Student: How does a binder grip a site where greasy side chains lie among acidic ones, largely on loops? It has to cover the first kind without stranding the second away from water. The target is the anaerobic ribonucleoside-triphosphate reductase-activating protein from the Terrabacteria group, and the binder is a 75-residue helical miniprotein.

Target: MSLDDTLHVAGLVEDSIVDGDGFRFTIFVQGCKRRCPNCQNPETQPLEGGHEETLAELLQKIRLNPLLTGVTFSGGEPFLQCAPLAELAREIHAAGLDIWSYSGYTLEELQARHDKATDDLLAEVDVLVDGAYVEELRDLTLHFRGSSNQRVIDMNATRQQGKIVLLYED

Starting binder: SAKARGFRKLVEEFVRLAKAAGMPHEAIRAKLREYKEIVEAGDKTLDELRQLMKNEYEKIKEKAKARGYKAKPFN

Here is the predicted structure of the unmutated complex.
Amino acid sequence: MSLDDTLHVAGLVEDSIVDGDGFRFTIFVQGCKRRCPNCQNPETQPLEGGHEETLAELLQKIRLNPLLTGVTFSGGEPFLQCAPLAELAREIHAAGLDIWSYSGYTLEELQARHDKATDDLLAEVDVLVDGAYVEELRDLTLHFRGSSNQRVIDMNATRQQGKIVLLYED
Amino acid sequence: SAKARGFRKLVEEFVRLAKAAGMPHEAIRAKLREYKEIVEAGDKTLDELRQLMKNEYEKIKEKAKARGYKAKPFN
Repeated sequence: MSLDDTLHVAGLVEDSIVDGDGFRFTIFVQGCKRRCPNCQNPETQPLEGGHEETLAELLQKIRLNPLLTGVTFSGGEPFLQCAPLAELAREIHAAGLDIWSYSGYTLEELQARHDKATDDLLAEVDVLVDGAYVEELRDLTLHFRGSSNQRVIDMNATRQQGKIVLLYED
Repeated sequence: SAKARGFRKLVEEFVRLAKAAGMPHEAIRAKLREYKEIVEAGDKTLDELRQLMKNEYEKIKEKAKARGYKAKPFN
């Protein structure tokens, strides 16, 4: 475990109120295997774009803002970089901040990987916004998601109850 | 610290309730940036900033009540 490990980053938004509850530092990771039409972050889809930042550099930036309530993993596909994100998330939790993550995969698809790195990242996620954006199901009234197939999953309650618990059901 | 954790819950409540009261998102972000700048400049302690945020929330709560929104207490 080393904070010298790197994350492939497309960009950062240090003051978001739209990528989860509260006031959030949003990390847009670079790379996505899905080529979703009408993707809201198309510049993050190429696997070769973006830049590398160390986990230490990211933590330093996060710690400079005492108003943050949490960190959101978004961008391309966070679950292509599970190991560094799980390591980063543990440090974020140690600082008293929560973790939201977006994924174009469903929770069921992620669990079906049967992959330690994926399971480690899932264990650190407090709220998962899962599912690919589907234009035909677009609904601008939904909290934190763009289409009705997507879910805002309370991962803590889901782990505790052993069944999917949604944070927002509308 | 326990104070720091309590302050973060305060910020979370502020954002949630300001959104519910209909405050434009950019106005909420602008206010939060002002608070961040105050802390970075060393102009106020975290306790002073907590009180400032409570005062701002009370103003938002009064606007929300005028619009028929049932405001929750700010801890």

Tutor: Binder helices 1 and 2 face that site, which includes the target's nonpolar I17, F23, P66 and L67 and its acidic D15, D21 and D98. All structures and binding changes here are computed predictions, with nothing measured in a lab. Each mutant is compared with the parent sequence, meaning the best design so far.

Student: On helix 1, E12 rests against target G22, close to target D98. Does E12R favour predicted binding or disfavour it?

Tutor: It favours it, and R12 joins the parent sequence. The arginine lies against target T69, while binder V11 loses touch with target L67. The gain probably comes from removing a negative charge that sits uncomfortably near another.

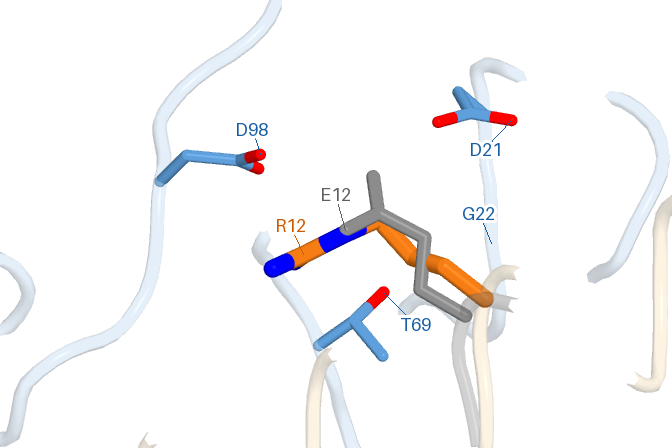
E12R beside target D21, G22, T69 and D98, with the old side chain gray, the new one orange and target residues blue. The close-ups each come from a single predicted structure, whose polar contacts are dashed; the text goes by what most predictions agree on, which may be fewer bonds.

Student: R29, on helix 2, leans on target D15 and I17. Would you tag the R29N mutant better, worse or a tie?

Tutor: Far worse in the prediction, so R29 stays. The mutant has no reliable bound pose from which to read contacts. Asparagine is short, polar and poor at supporting a helix, so it may fail to cover target I17 as arginine's long stem does.

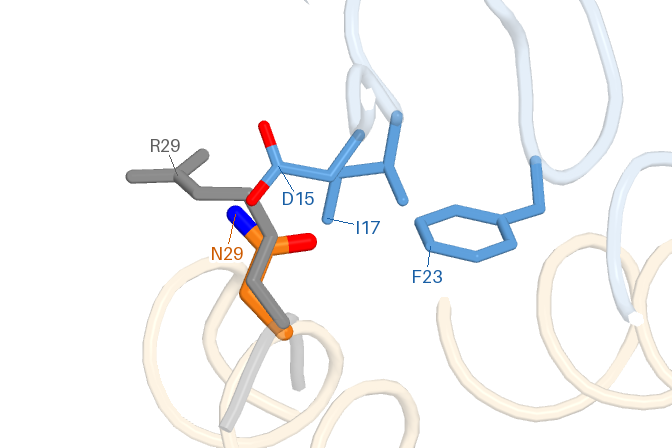
R29N laid onto the earlier design's pose, with target D15, I17 and F23.

Student: K36, further along helix 2, touches target N65 and L67. How would K36R change engagement with the target?

Tutor: Modelled engagement is about the same, and lysine is kept. Arginine makes both contacts and adds a hydrogen bond to the backbone of target L64. That bond may be worth little more than the bonds to water it replaces.

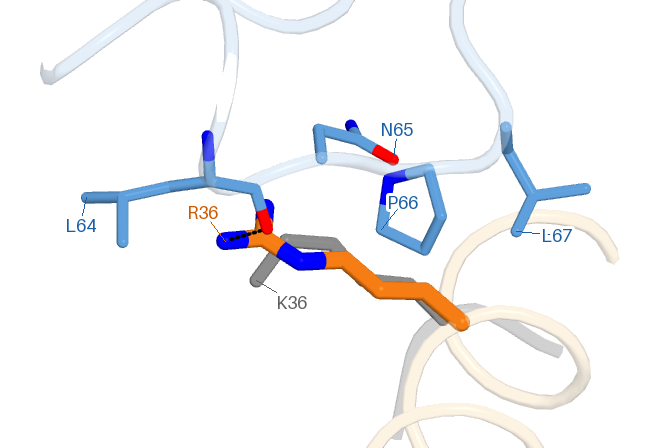
K36R with target L64, N65, P66 and L67.

Student: R33 on helix 2 forms a salt bridge with target D15. Is the R33V mutant predicted to bind less well than the parent sequence?

Tutor: Yes, much less well, so it is dropped. Valine loses the bridge and only grazes target L67. Other contacts shift too: binder H25 leaves target V18 to hydrogen bond with D15, and binder F7 and I28 lose their contacts. The bridge seems to help hold the binder in register.

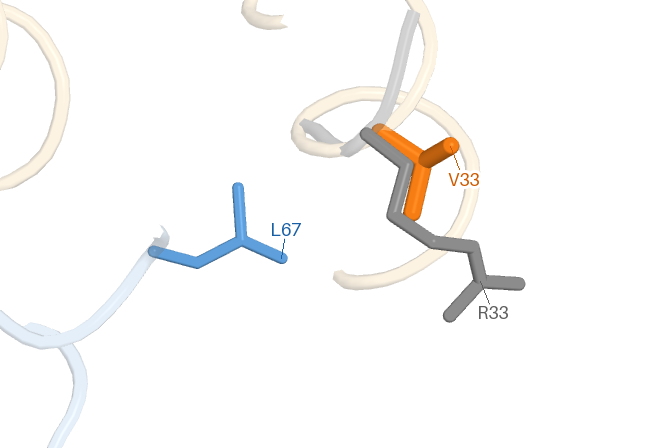
R33V with target L67, the old binder laid onto the new pose.

Student: K19 on helix 1 lies against target I17 and hydrogen bonds to its backbone. Is binding lost with K19I?

Tutor: No, predicted binding is preserved, though a tie leaves K19 in place. Isoleucine still touches I17, without the hydrogen bond. Binder V11 and V39 gain nonpolar contacts while F7 and R8 lose some of theirs, so the changes may cancel.

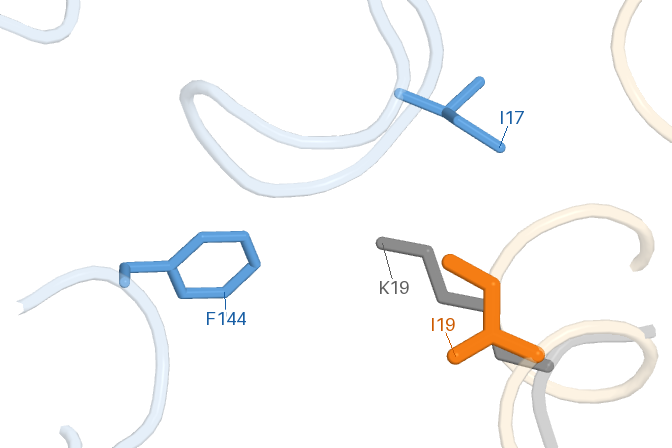
K19I with target I17 and F144.

Student: Back to R33 and its bridge to target D15. Does R33P favour binding or disfavour it?

Tutor: It strongly disfavours computed binding, and R33 remains. Proline makes no lasting contact with the target. It may also distort helix 2, but since valine fares badly too, the missing salt bridge is the simplest shared explanation.

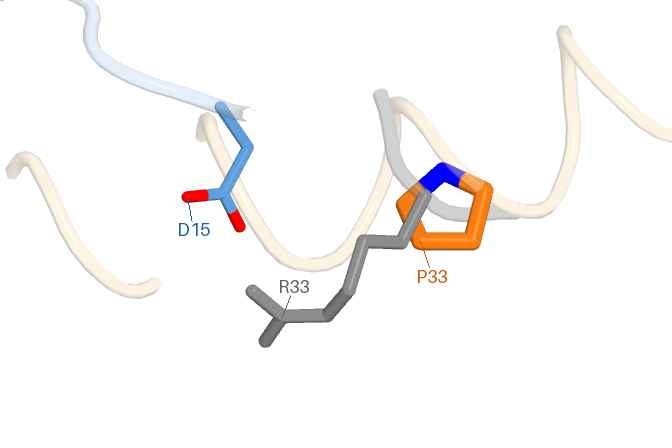
R33P with target D15.

Student: H25 on helix 2 sits against target I17 and V18. Is H25F better, worse or a tie?

Tutor: A predicted tie, so histidine stays. Phenylalanine touches the same two residues, which suggests that either flat ring can cover them.

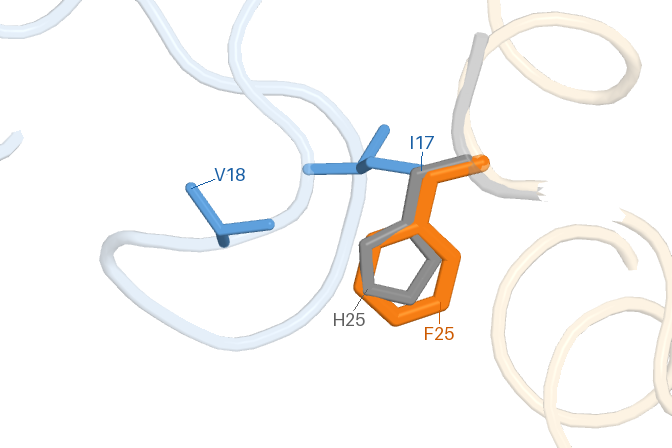
H25F with target I17 and V18.

Student: What about reversing the charge of K36, beside target N65 and L67? How would K36E change engagement?

Tutor: It weakens predicted engagement and is set aside. Glutamate keeps both contacts, and binder R12 even gains a hydrogen bond to the backbone of target T69, so the contacts don't explain the decline. Perhaps a negative charge is unwelcome near this target loop's backbone oxygens.

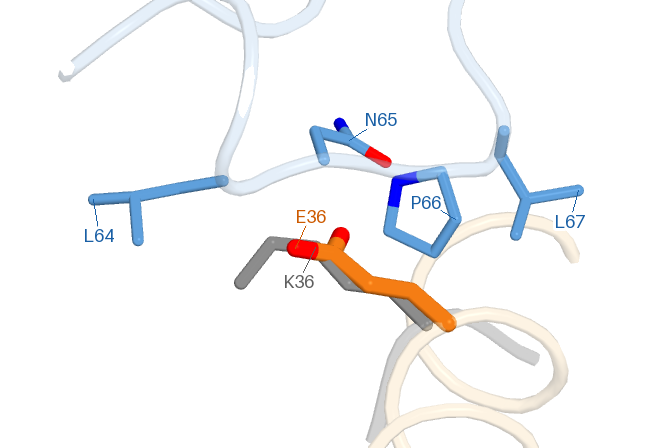
K36E with target L64, N65, P66 and L67.

Student: I28 on helix 2 touches target I17. Does the I28V mutant bind less well than the parent sequence?

Tutor: No, it is expected to bind about as well, and I28 is retained. Valine still reaches I17, so the extra carbon seems dispensable.

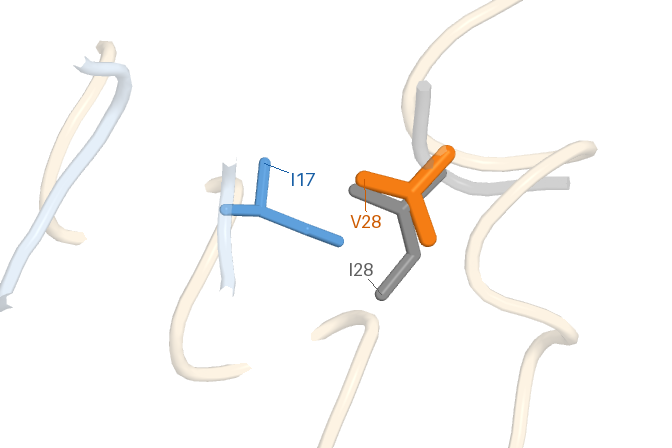
I28V with target I17.

Student: V11 on helix 1 is tucked against target T69. Is binding lost with V11Y?

Tutor: Yes, predicted binding falls sharply, and valine stays. No dependable bound arrangement emerges. A plausible reading is that tyrosine is too bulky for the space between helix 1 and the target.

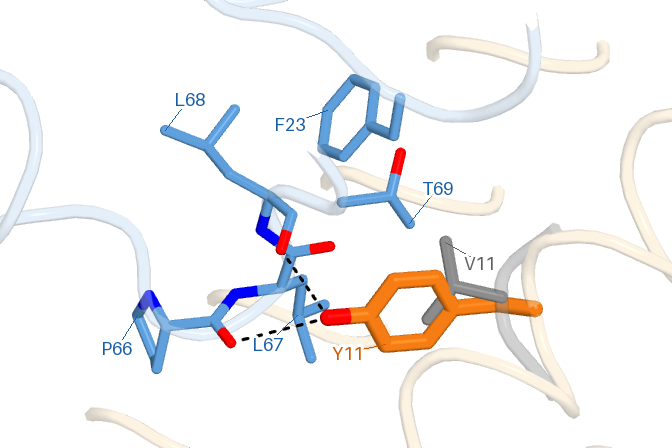
V11Y with target F23, P66, L67, L68 and T69.

Student: Take K36 again, with its contacts to target N65 and L67. Does K36D favour binding or disfavour it?

Tutor: It disfavours modelled binding by a wide margin, so lysine remains. Aspartate touches both residues and target P66 as well, so lost contact isn't the cause. With both acids doing badly, charge is the likely culprit. Aspartate is also a poorer helix former than glutamate, which could add to the cost.

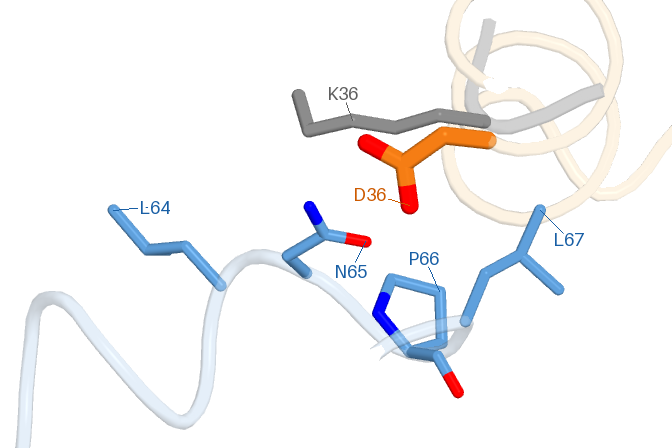
K36D with target L64, N65, P66 and L67.

Student: E40, a turn further along helix 2, only brushes target L64. Which tag does E40L get: better, worse or tie?

Tutor: Better, by prediction, and the parent sequence now carries R12 and L40. Leucine settles against target P66, and binder R12 picks up target G22. Proline's ring offers a nonpolar surface that probably suits leucine, and removing an acid near this loop may help too.

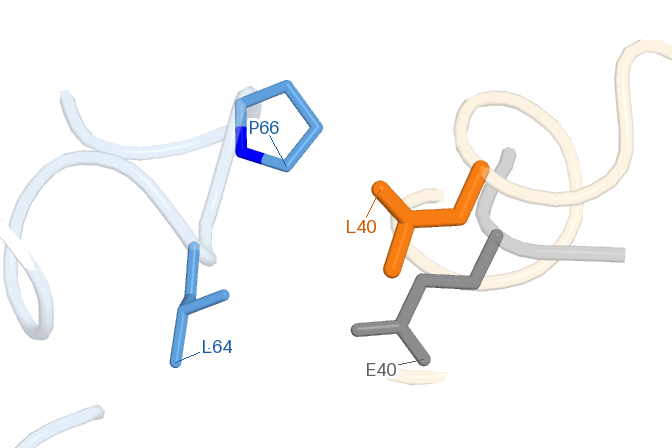
E40L with target L64 and P66.

Student: In this parent sequence, R29 makes a salt bridge with target D15, hydrogen bonds to its backbone and touches target I17. How would R29L change engagement?

Tutor: Computed engagement is essentially unchanged, so R29 is kept. Leucine gives up both polar interactions but still covers I17. Set beside the asparagine result, though that comes from an earlier parent sequence, this suggests that nonpolar reach matters more here than charge.

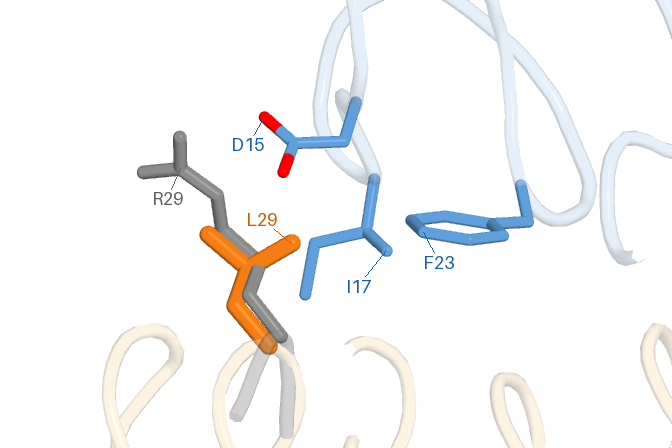
R29L with target D15, I17 and F23.

Student: K61 on helix 3 has no consistent contact with the target. Does the K61Y mutant bind less well?

Tutor: No, about equally well in the prediction, and the substitution isn't adopted. Tyrosine doesn't engage the target either. A few contacts shift on the other two helices, with no evident net effect.

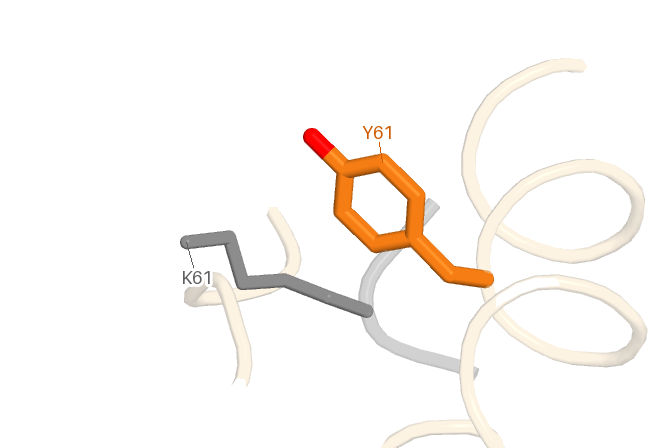
K61Y, with no target residue near enough to draw.

Student: R8 on helix 1 lies along target T69 and G96, hydrogen bonding to the G96 backbone. Is binding lost with R8Y?

Tutor: Yes, expected binding declines steeply, so R8 stays. The mutant cannot be placed on the target with any certainty. Presumably a rigid ring cannot copy the way arginine bends past T69 to reach that backbone.

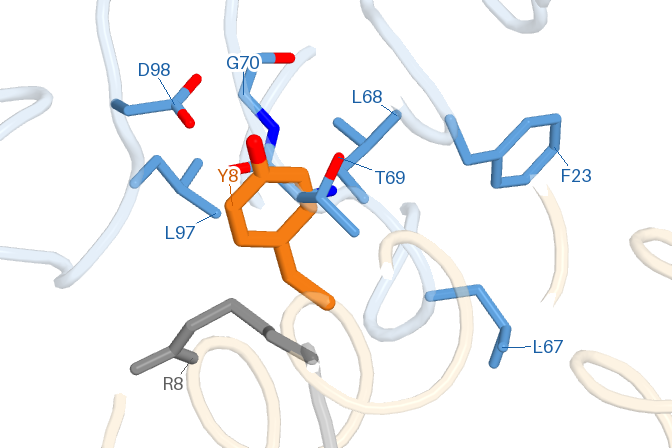
R8Y laid onto the earlier design's pose, with target residues including L67, L68, T69, L97 and D98.

Student: Its neighbour F7 rests on target L67. Does F7I favour binding or disfavour it?

Tutor: It favours predicted binding, and I7 enters the parent sequence. Isoleucine keeps the L67 contact. Binder R8 now reaches target L68, binder V11 meets target F23 and binder V39 meets L67, although binder Y35 and R12 each lose a contact. The smaller side chain may let the helices seat more snugly.

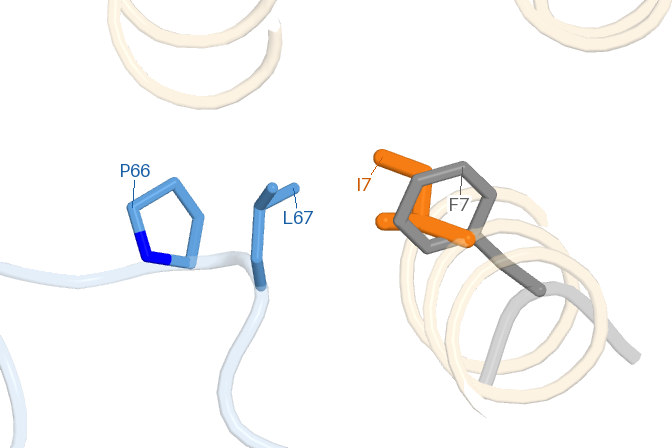
F7I with target P66 and L67.

Student: L32 on helix 2 touches target F23 and L67. Better, worse or a tie for L32R?

Tutor: Far worse, as modelled, and leucine is retained. Arginine forms salt bridges with target E14 and D15 and still touches F23 and L67, but binder I7 loses L67 and binder R29 loses target I17. Pushing a charge into the nonpolar centre probably costs more than the bridges repay.

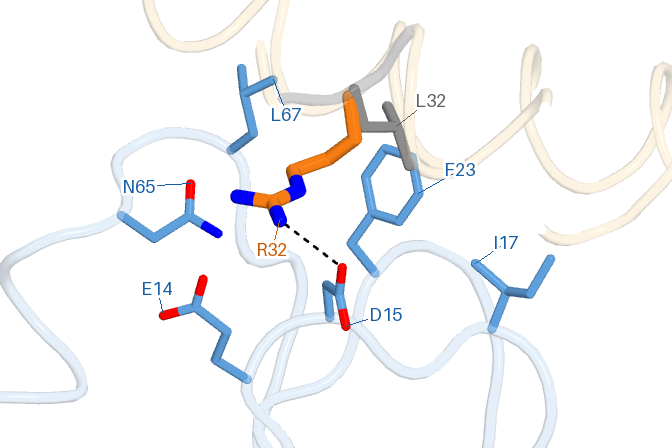
L32R with target E14, D15, I17, F23, N65 and L67.

Student: And a neutral residue in place of K36, against target N65 and L67? How would K36Q change engagement?

Tutor: It leaves predicted engagement about where it is, so lysine stays. Glutamine makes the same contacts. Apparently this position can do without a positive charge, provided it doesn't take on a negative one.

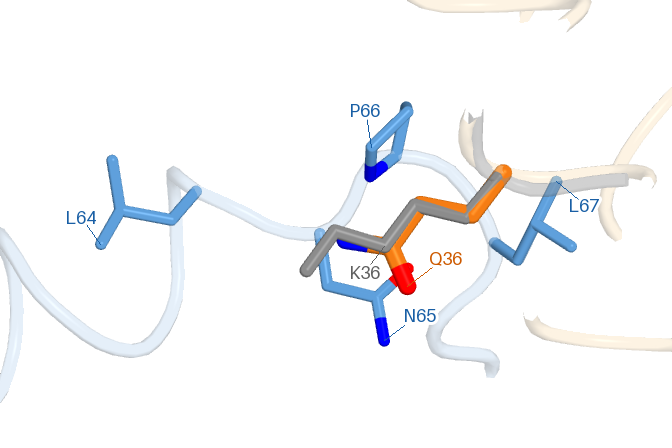
K36Q with target L64, N65, P66 and L67.

Student: Which design comes out best overall?

Tutor: The one carrying F7I, E12R and E40L. It is predicted to bind far better than the starting binder, and its interface is modelled with confidence.

Final binder: SAKARGIRKLVREFVRLAKAAGMPHEAIRAKLREYKEIVLAGDKTLDELRQLMKNEYEKIKEKAKARGYKAKPFN

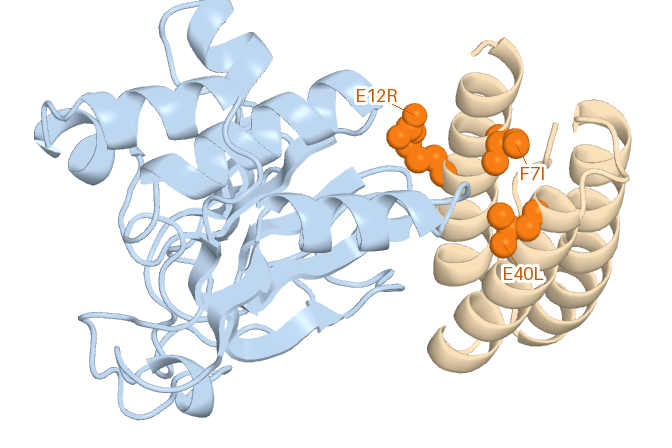
The whole final complex, with the target pale blue, the binder pale orange and the side chains changed by F7I, E12R and E40L as orange spheres.

Student: So what does this target want from a binder?

Tutor: The predictions favour a nonpolar centre built from modestly sized side chains. Binder I7, V11 and L32 cover target L67 and F23, while binder V39 and L40 extend that cover to target P66. Around target I17 sit binder V15, K19, H25, I28 and R29. There is latitude here, apparently so long as I17 stays covered: isoleucine at 19, phenylalanine at 25, valine at 28 and leucine at 29 are each tolerated.

Around that centre they favour binder arginines: R8 reaching the backbone of target G96, R33 pairing with target D15, and R12 replacing an acid near target D98. Binder R16 also pairs with target D21, though no mutant tests it. Position 36 accepts lysine, arginine or glutamine.

They disfavour acids at binder positions 12 and 36, tyrosine at 8 or 11, asparagine at 29, giving up the salt bridge at 33, and arginine at 32, even when it brings new salt bridges.